Antibody mutations against a DUF1330 protein

The target is a DUF1330 domain-containing protein from Rhodobacterales, possibly a single domain of it: MSYTRMNYIEYASEEIADELEKAYTVNGPRNFPDALCLVFLRTGPTTASLTSVYPSKESYERATEQRKKSMKNHEGKIVSVRAEEGIASTFVIKQE

The starting antibody Fv: VH: EVQLQQSGAELVKAGASVKLSCPASGLSFSSHYSHWVKQRPEQGLEWIGRINLNYGSSKFDPKFQGKATITADTSSNTAYLQLSSLTSEDTAVYYCARELNAGFAYWGQGTTLTVSS VL: DIQMTQSSSSFSVSLGDRVTITCKATEDVEFLLAWYQQKPGSAPRLLISGADNLATGVPSRFSGSGSGKDYTLSITSLQTEDVATYYCQQDRKYPDTFGGGTKLEIK

Computed backbone of the complex, before any changes:
Amino acid sequence: MSYTRMNYIEYASEEIADELEKAYTVNGPRNFPDALCLVFLRTGPTTASLTSVYPSKESYERATEQRKKSMKNHEGKIVSVRAEEGIASTFVIKQE
Amino acid sequence: EVQLQQSGAELVKAGASVKLSCPASGLSFSSHYSHWVKQRPEQGLEWIGRINLNYGSSKFDPKFQGKATITADTSSNTAYLQLSSLTSEDTAVYYCARELNAGFAYWGQGTTLTVSS
Amino acid sequence: DIQMTQSSSSFSVSLGDRVTITCKATEDVEFLLAWYQQKPGSAPRLLISGADNLATGVPSRFSGSGSGKDYTLSITSLQTEDVATYYCQQDRKYPDTFGGGTKLEIK
């Protein structure tokens, strides 16, 4: 069943938040091709919420090394991260 | 349909200030960044700066610090570019643009500014 | 600042040609690279974002490629409406910067 990760991130500056938001828009899909859904929500000048949804926990776990690499590449740019993960009890995309 | 309908041409004396406007329509889920781009006659594109429409914060190319001010009125979905202490080097076409998915997907038609001595 | 160089300021081309326009950055821009088309008297038009993502409504004869510091815009089977000036732009770091432009001219 769908497996979700939610990150709550504080960046070192607004400029860093801007740059990493743009980088995620372009490179998030490249780096996490198995994700069904990637959502970057800017919640403040230096804060964001990142949500990703995977088709299974197994597909989520296969992305572990890429998540670690991404966090290492952003060393010094991120002040804090709080992460939560689990099975999505509701995940519905409606088409219009 | 998304439209950026920039204010009309301006003829302004050197030393004065001008404020250009960029009202937008049809943007309900677009980027929250509004950008301004300068193009002198027969020259390339030059990024001036941008404003974050949610937070009102602006960022500029260092070449435009002190020259340009970018503001917005989110209730009217309008971005503004103010240029101060005008010189002949400020004679150009000024474009506003809205960012979507890491690209300037929507552009205004441009406002021609002519600075006279 | 990241500087963007388009090595050719103009190309003489013929209808039906395959045209390749290059753009080089002074730093790795990590695919944060866009291409714009501009015709005289008109605003720029987004062609490509994220190095290789074709913008909505842009013909499939346009494509983008590249990585790191080196990026390419390709036009296959050039048509009359493709005669324009083409700009690359990086947005990896502020300030955003454009290349100097490459103008296509019909022979």

The site runs along a helical stretch of the target from E14 to R30 and takes in strand residues R42 to G44, loop residue P45, and H74 and K77. Antibody residues are marked VH or VL and numbered sequentially along each chain; unmarked residues are the target's. Nothing here is measured: all structures and effects on binding are model predictions. Each mutant is made from and compared with the baseline, the best design so far, and its mutations are kept only where stated.

1. VH H35Y/S57Y with VL F31E changes a histidine that grazes K22, a serine hydrogen-bonded to E14 and a phenylalanine lying against R30. Predicted affinity decreases sharply. No reliable pose emerges, so the new contacts are unknown. Two larger side chains may crowd the interface, but no one mutation can be blamed.

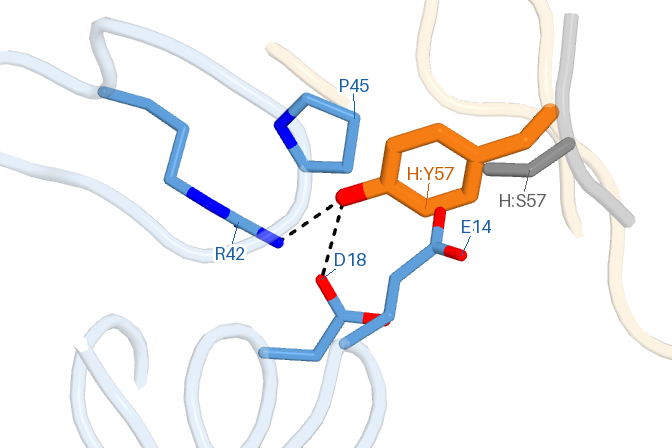
VH S57Y near E14, D18, R42 and P45, with the old side chain gray, the new one orange and target residues blue. These views use one predicted model apiece and draw its polar contacts as dashes; some don't hold up in repeat predictions, and the text doesn't count them.

2. VH Y55H comes with VL R92H. The tyrosine, in CDR-H2, rests on G44 and P45 and hydrogen-bonds to the G44 backbone; the arginine brushes E19. The predicted effect is negative. VH H55 engages E14 instead, and VL H92 makes no lasting contact. Leaving the G44 and P45 patch is a likely cost.

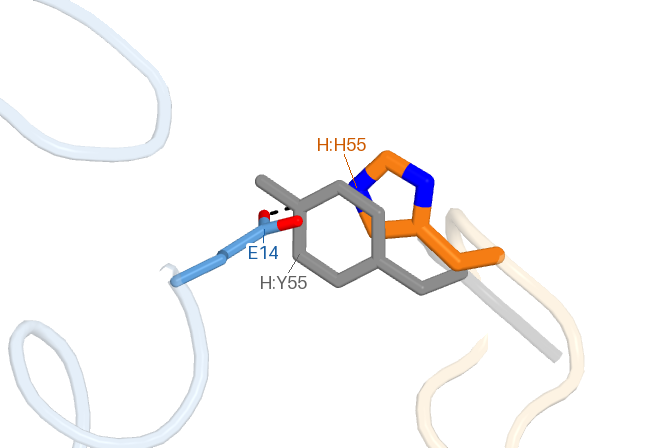
VH Y55H beside E14, with the old binder superimposed on the new pose.

3. VL F31N/N53R replaces the ring against R30 and an asparagine with no stable target contact. Predicted affinity is essentially unchanged. VL N31 keeps the R30 contact and hydrogen-bonds to N27, while VL R53 bonds to the backbone of T25 and V26. Its positive charge near R30 may offset these gains.

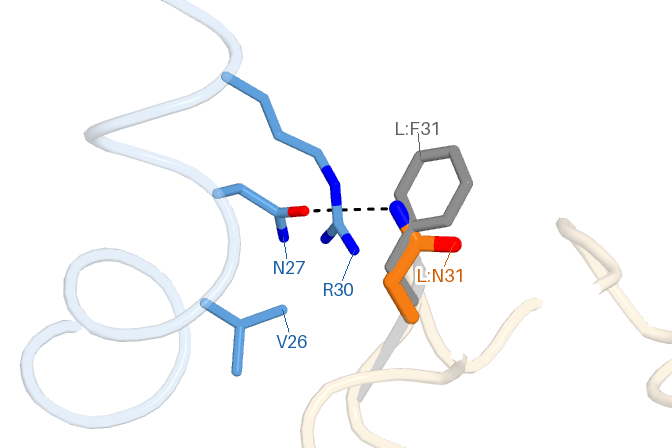
VL F31N with V26, N27 and R30.

4. VH R50E/A102W alters an arginine salt-bridged to D18 and a CDR-H3 alanine at the edge of T25 and V26. The calculation disfavors the pair. VH W102 lies against both residues and VH E50 pairs with K22, but that glutamate also sits near D18. Acid facing acid plausibly outweighs the added contacts.

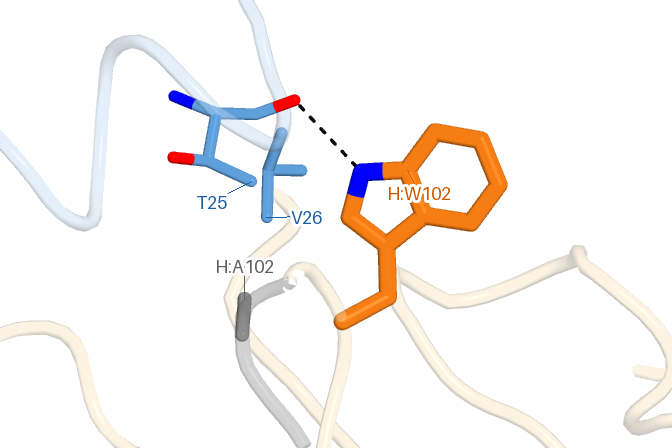
VH A102W with T25 and V26.

5. VL F31Y adds a hydroxyl to the CDR-L1 ring that rests on R30. The predicted effect is neutral. The tyrosine makes the same contact, and its hydroxyl appears to find no partner.

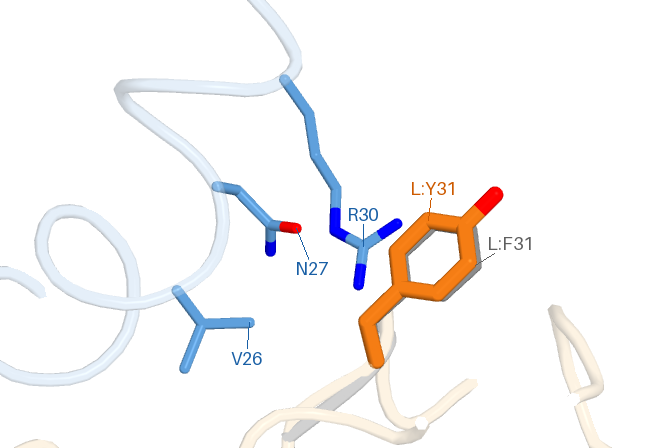
VL F31Y with V26, N27 and R30.

6. VL D91G removes a CDR-L3 side chain that presses against K22. Predicted affinity holds steady. The glycine hardly reaches K22, and the salt bridge from VH E99 to that lysine also disappears, suggesting that neither contact contributes much overall.

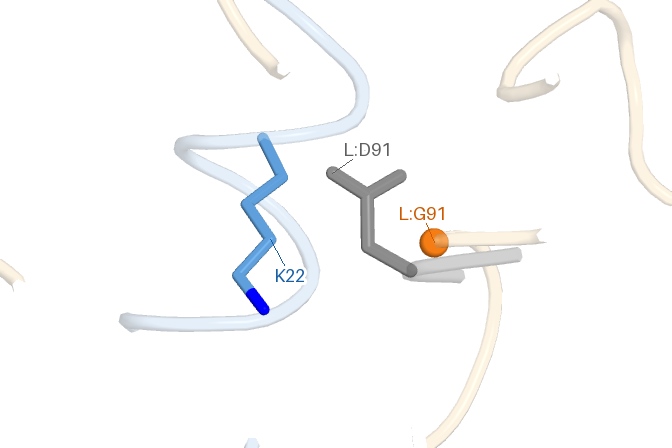
VL D91G beside K22.

7. VH Y33L replaces a CDR-H1 tyrosine that contacts D18 and hydrogen-bonds to D18, E21 and R42. The calculation shows no clear preference. The leucine only skims D18 and K22, while VL Y94 gains a hydrogen bond to K22. The contacts do not explain why losing this network costs so little.

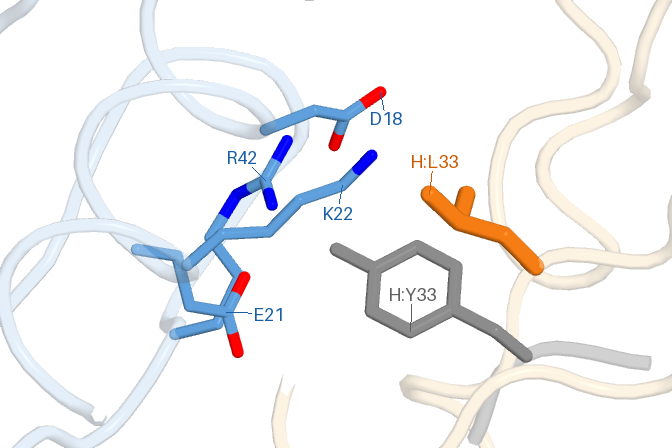
VH Y33L with D18, E21, K22 and R42.

8. VH Y55T with VL K93T changes the ring over G44 and P45 and a lysine that just reaches E19. This mutant is a poorer predicted binder. VH T55 keeps P45 and bonds to E14 but loses G44; VL T93 bonds to E19. As with histidine, new polar contacts seem not to replace the larger ring.

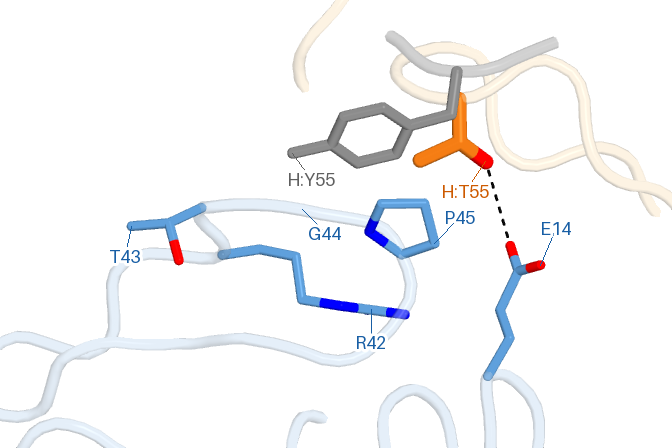
VH Y55T with E14 and R42 to P45.

9. VH Y55F/S57T with VL F31N changes the tyrosine on G44 and P45, the serine bonded to E14 and the ring against R30. Predicted affinity increases, and all three mutations enter the baseline. VH F55 gives up the backbone hydrogen bond but covers R42 through P45. VH T57 both bonds to and rests against E14, which gains a salt bridge from VH R50, and VL N31 again bonds to N27. A closer CDR-H2 fit is a plausible cause, though no mutation is isolated.

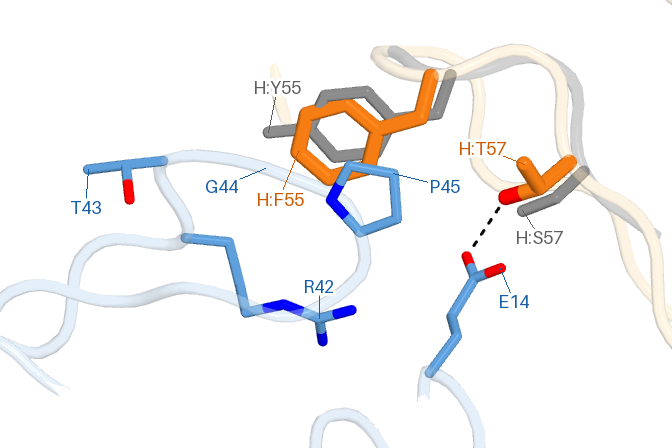
VH Y55F/S57T with E14 and R42 to P45.

10. VH F55W with VL L32S enlarges the ring covering R42 through P45 and shrinks a leucine nestled against K22, A23 and V26. The pair is predicted to destabilize the complex. The tryptophan misses T43, and the serine retains only a faint contact with V26. Lost nonpolar contact on the helix may matter, but either mutation could contribute.

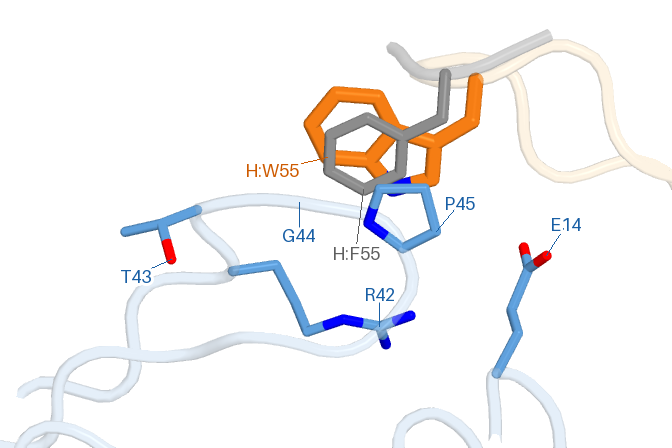
VH F55W with E14 and R42 to P45.

11. VL N31W/D91W replaces the asparagine that bonds to N27 and contacts R30, and the aspartate now salt-bridged to K22. Predicted affinity decreases. The tryptophans lie against R30 and K22, but both polar interactions are gone, as is the contact of VH Y33 with K22. Since both positions tolerate other changes, bulk may be the problem.

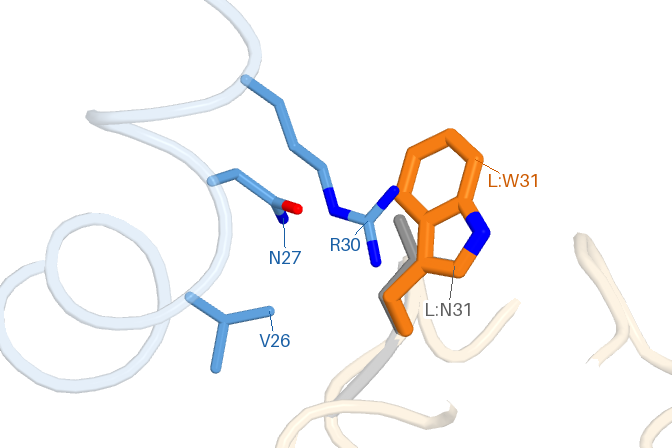
VL N31W with V26, N27 and R30.

12. VH K59Y/E99Y replaces residues salt-bridged to E15 and K22, respectively. The mutant is a comparable predicted binder. Each tyrosine rests against the former partner, and VL D96 takes over a salt bridge to K22 from VL D91. Ring contacts and a substitute acid probably compensate.

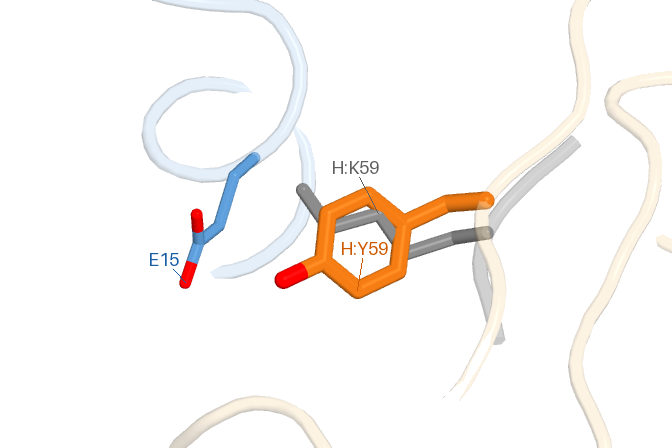
VH K59Y beside E15.

13. VL L32V/D91N shortens the leucine against K22, A23 and V26 and neutralizes the aspartate paired with K22. The calculation favors this mutant, which becomes the baseline. The valine keeps all three contacts, the asparagine only grazes K22, and VL R92 settles against A23. The smaller nonpolar residue may seat the helix better, although the two contributions cannot be separated.

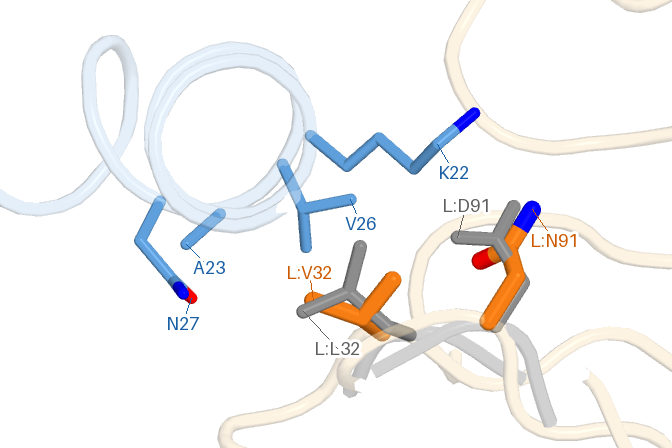
VL L32V/D91N with K22, A23, V26 and N27.

14. VH E99R accompanies VL R92Q/Y94R. The glutamate pairs with K22; the arginine touches A23 near the like-charged K77; the tyrosine lies against E15 and D18 and bonds to D18 and E19. The predicted effect is negative. VL Q92 bonds to the E19 backbone and VL R94 pairs with E15, but VH R99 places positive charge beside K22. That repulsion and the lost tyrosine contacts are both plausible costs.

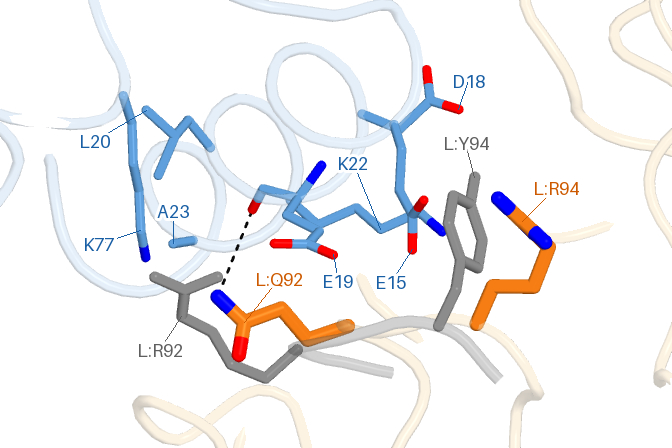
VL R92Q/Y94R with E15, D18, E19, A23 and K77.

15. VH F55L substitutes an aliphatic side chain for the ring spanning R42 through P45. It is predicted to destabilize the complex. Leucine reaches only G44 and P45, and VH R50 loses its salt bridge to E14. This single mutation suggests that hydrophobicity is not enough: the flat phenyl ring covers the strand more fully than any other residue tried.

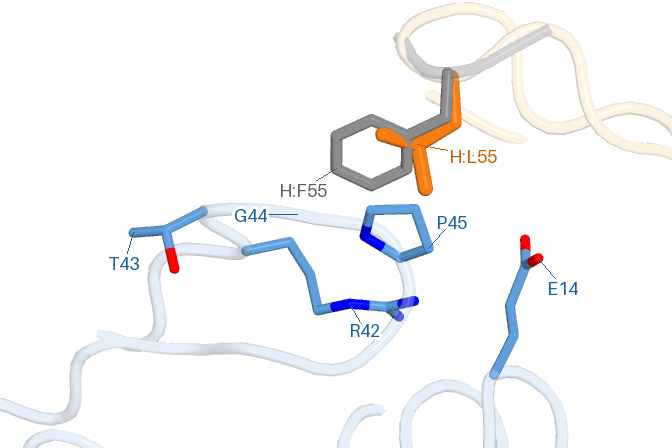
VH F55L with E14 and R42 to P45.

16. VL R92L replaces the arginine that touches A23 and lies near K77. The result is a better predicted binder, and the mutation joins the baseline. Leucine rests on E19 and A23, and VL N91 gains a hydrogen bond to K22. The likely benefit is a nonpolar fit to the helix without repulsion from K77. Histidine and glutamine also remove the charge, but their companion mutations obscure the comparison.

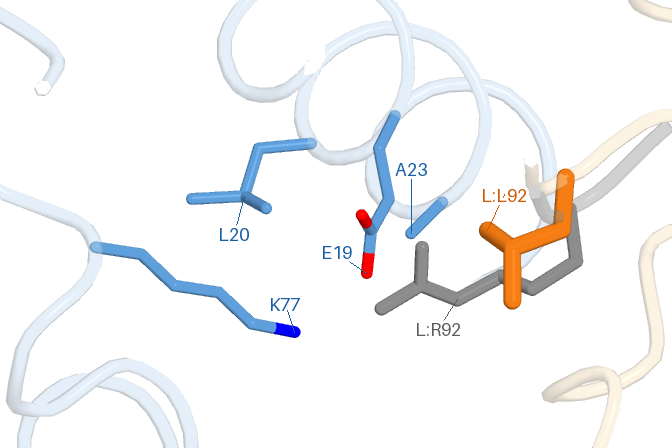
VL R92L with E19, L20, A23 and K77.

17. VH K59R changes a lysine that by now scarcely reaches E15. Predicted affinity stays about the same. The arginine forms a salt bridge with E15, but such a pair may gain little over interactions with water.

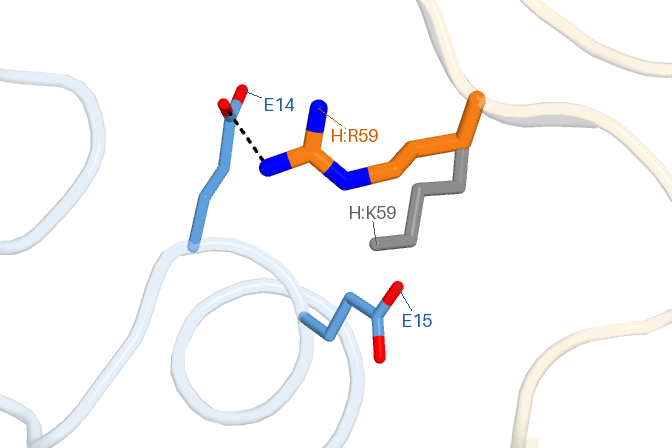
VH K59R with E14 and E15.

18. VH N101D with VL D52N changes an asparagine at the fringe of T25 and an aspartate salt-bridged to R30. The predicted effect is negligible. VH D101 remains marginal and VL N52 only brushes R30, so this salt bridge appears dispensable.

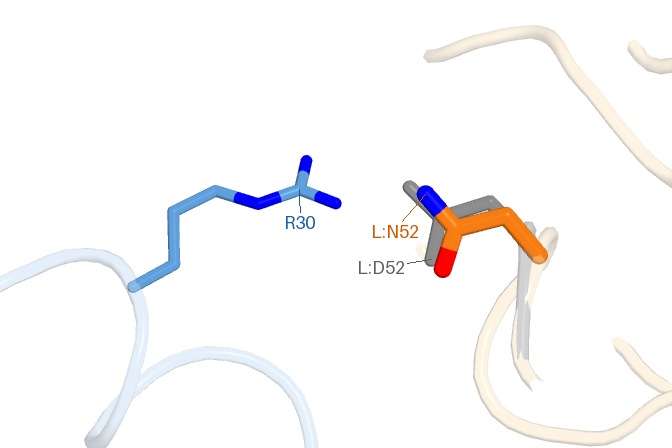
VL D52N beside R30.

The best design is mutant 16, carrying VH Y55F/S57T and VL F31N/L32V/D91N/R92L. It is a far better predicted binder than the starting Fv, with a confidently modelled interface: VH: EVQLQQSGAELVKAGASVKLSCPASGLSFSSHYSHWVKQRPEQGLEWIGRINLNFGTSKFDPKFQGKATITADTSSNTAYLQLSSLTSEDTAVYYCARELNAGFAYWGQGTTLTVSS VL: DIQMTQSSSSFSVSLGDRVTITCKATEDVENVLAWYQQKPGSAPRLLISGADNLATGVPSRFSGSGSGKDYTLSITSLQTEDVATYYCQQNLKYPDTFGGGTKLEIK

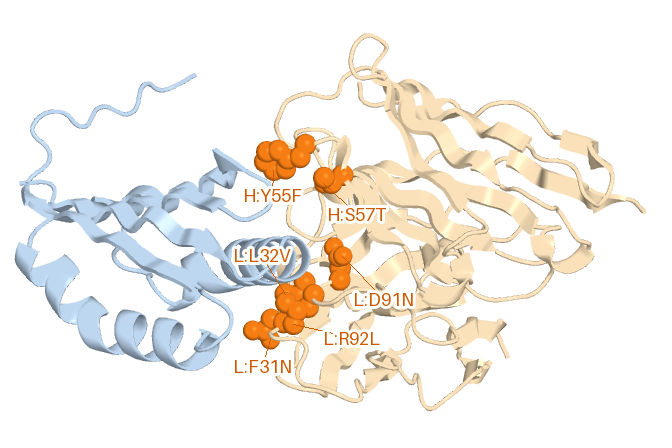
The final complex, with the target pale blue, the binder pale orange and side chains that differ from the start as orange spheres.

For this target, the predictions favor nonpolar side chains of the right shape. The best-supported choices are phenylalanine at VH 55, covering R42 through P45, and leucine at VL 92, against E19 and A23. Valine at VL 32 against K22 and V26, threonine at VH 57 beside E14, and asparagines at VL 31 and VL 91 bonding to N27 and K22 are favored only as parts of combinations. VH R50 and VL Y94 engage the acidic end of the helix and are worth retaining, whereas VH Y33 and the salt bridges from VH 59, VL 52 and VL 91 seem less essential.

The predictions advise against smaller side chains at VH 55 and positive charge at VL 92. With less certainty, because the mutations come in groups, they also disfavor an acid facing D18, a base facing K22, serine at VL 32, paired tryptophans at VL 31 and VL 91, and above all VH H35Y/S57Y combined with VL F31E.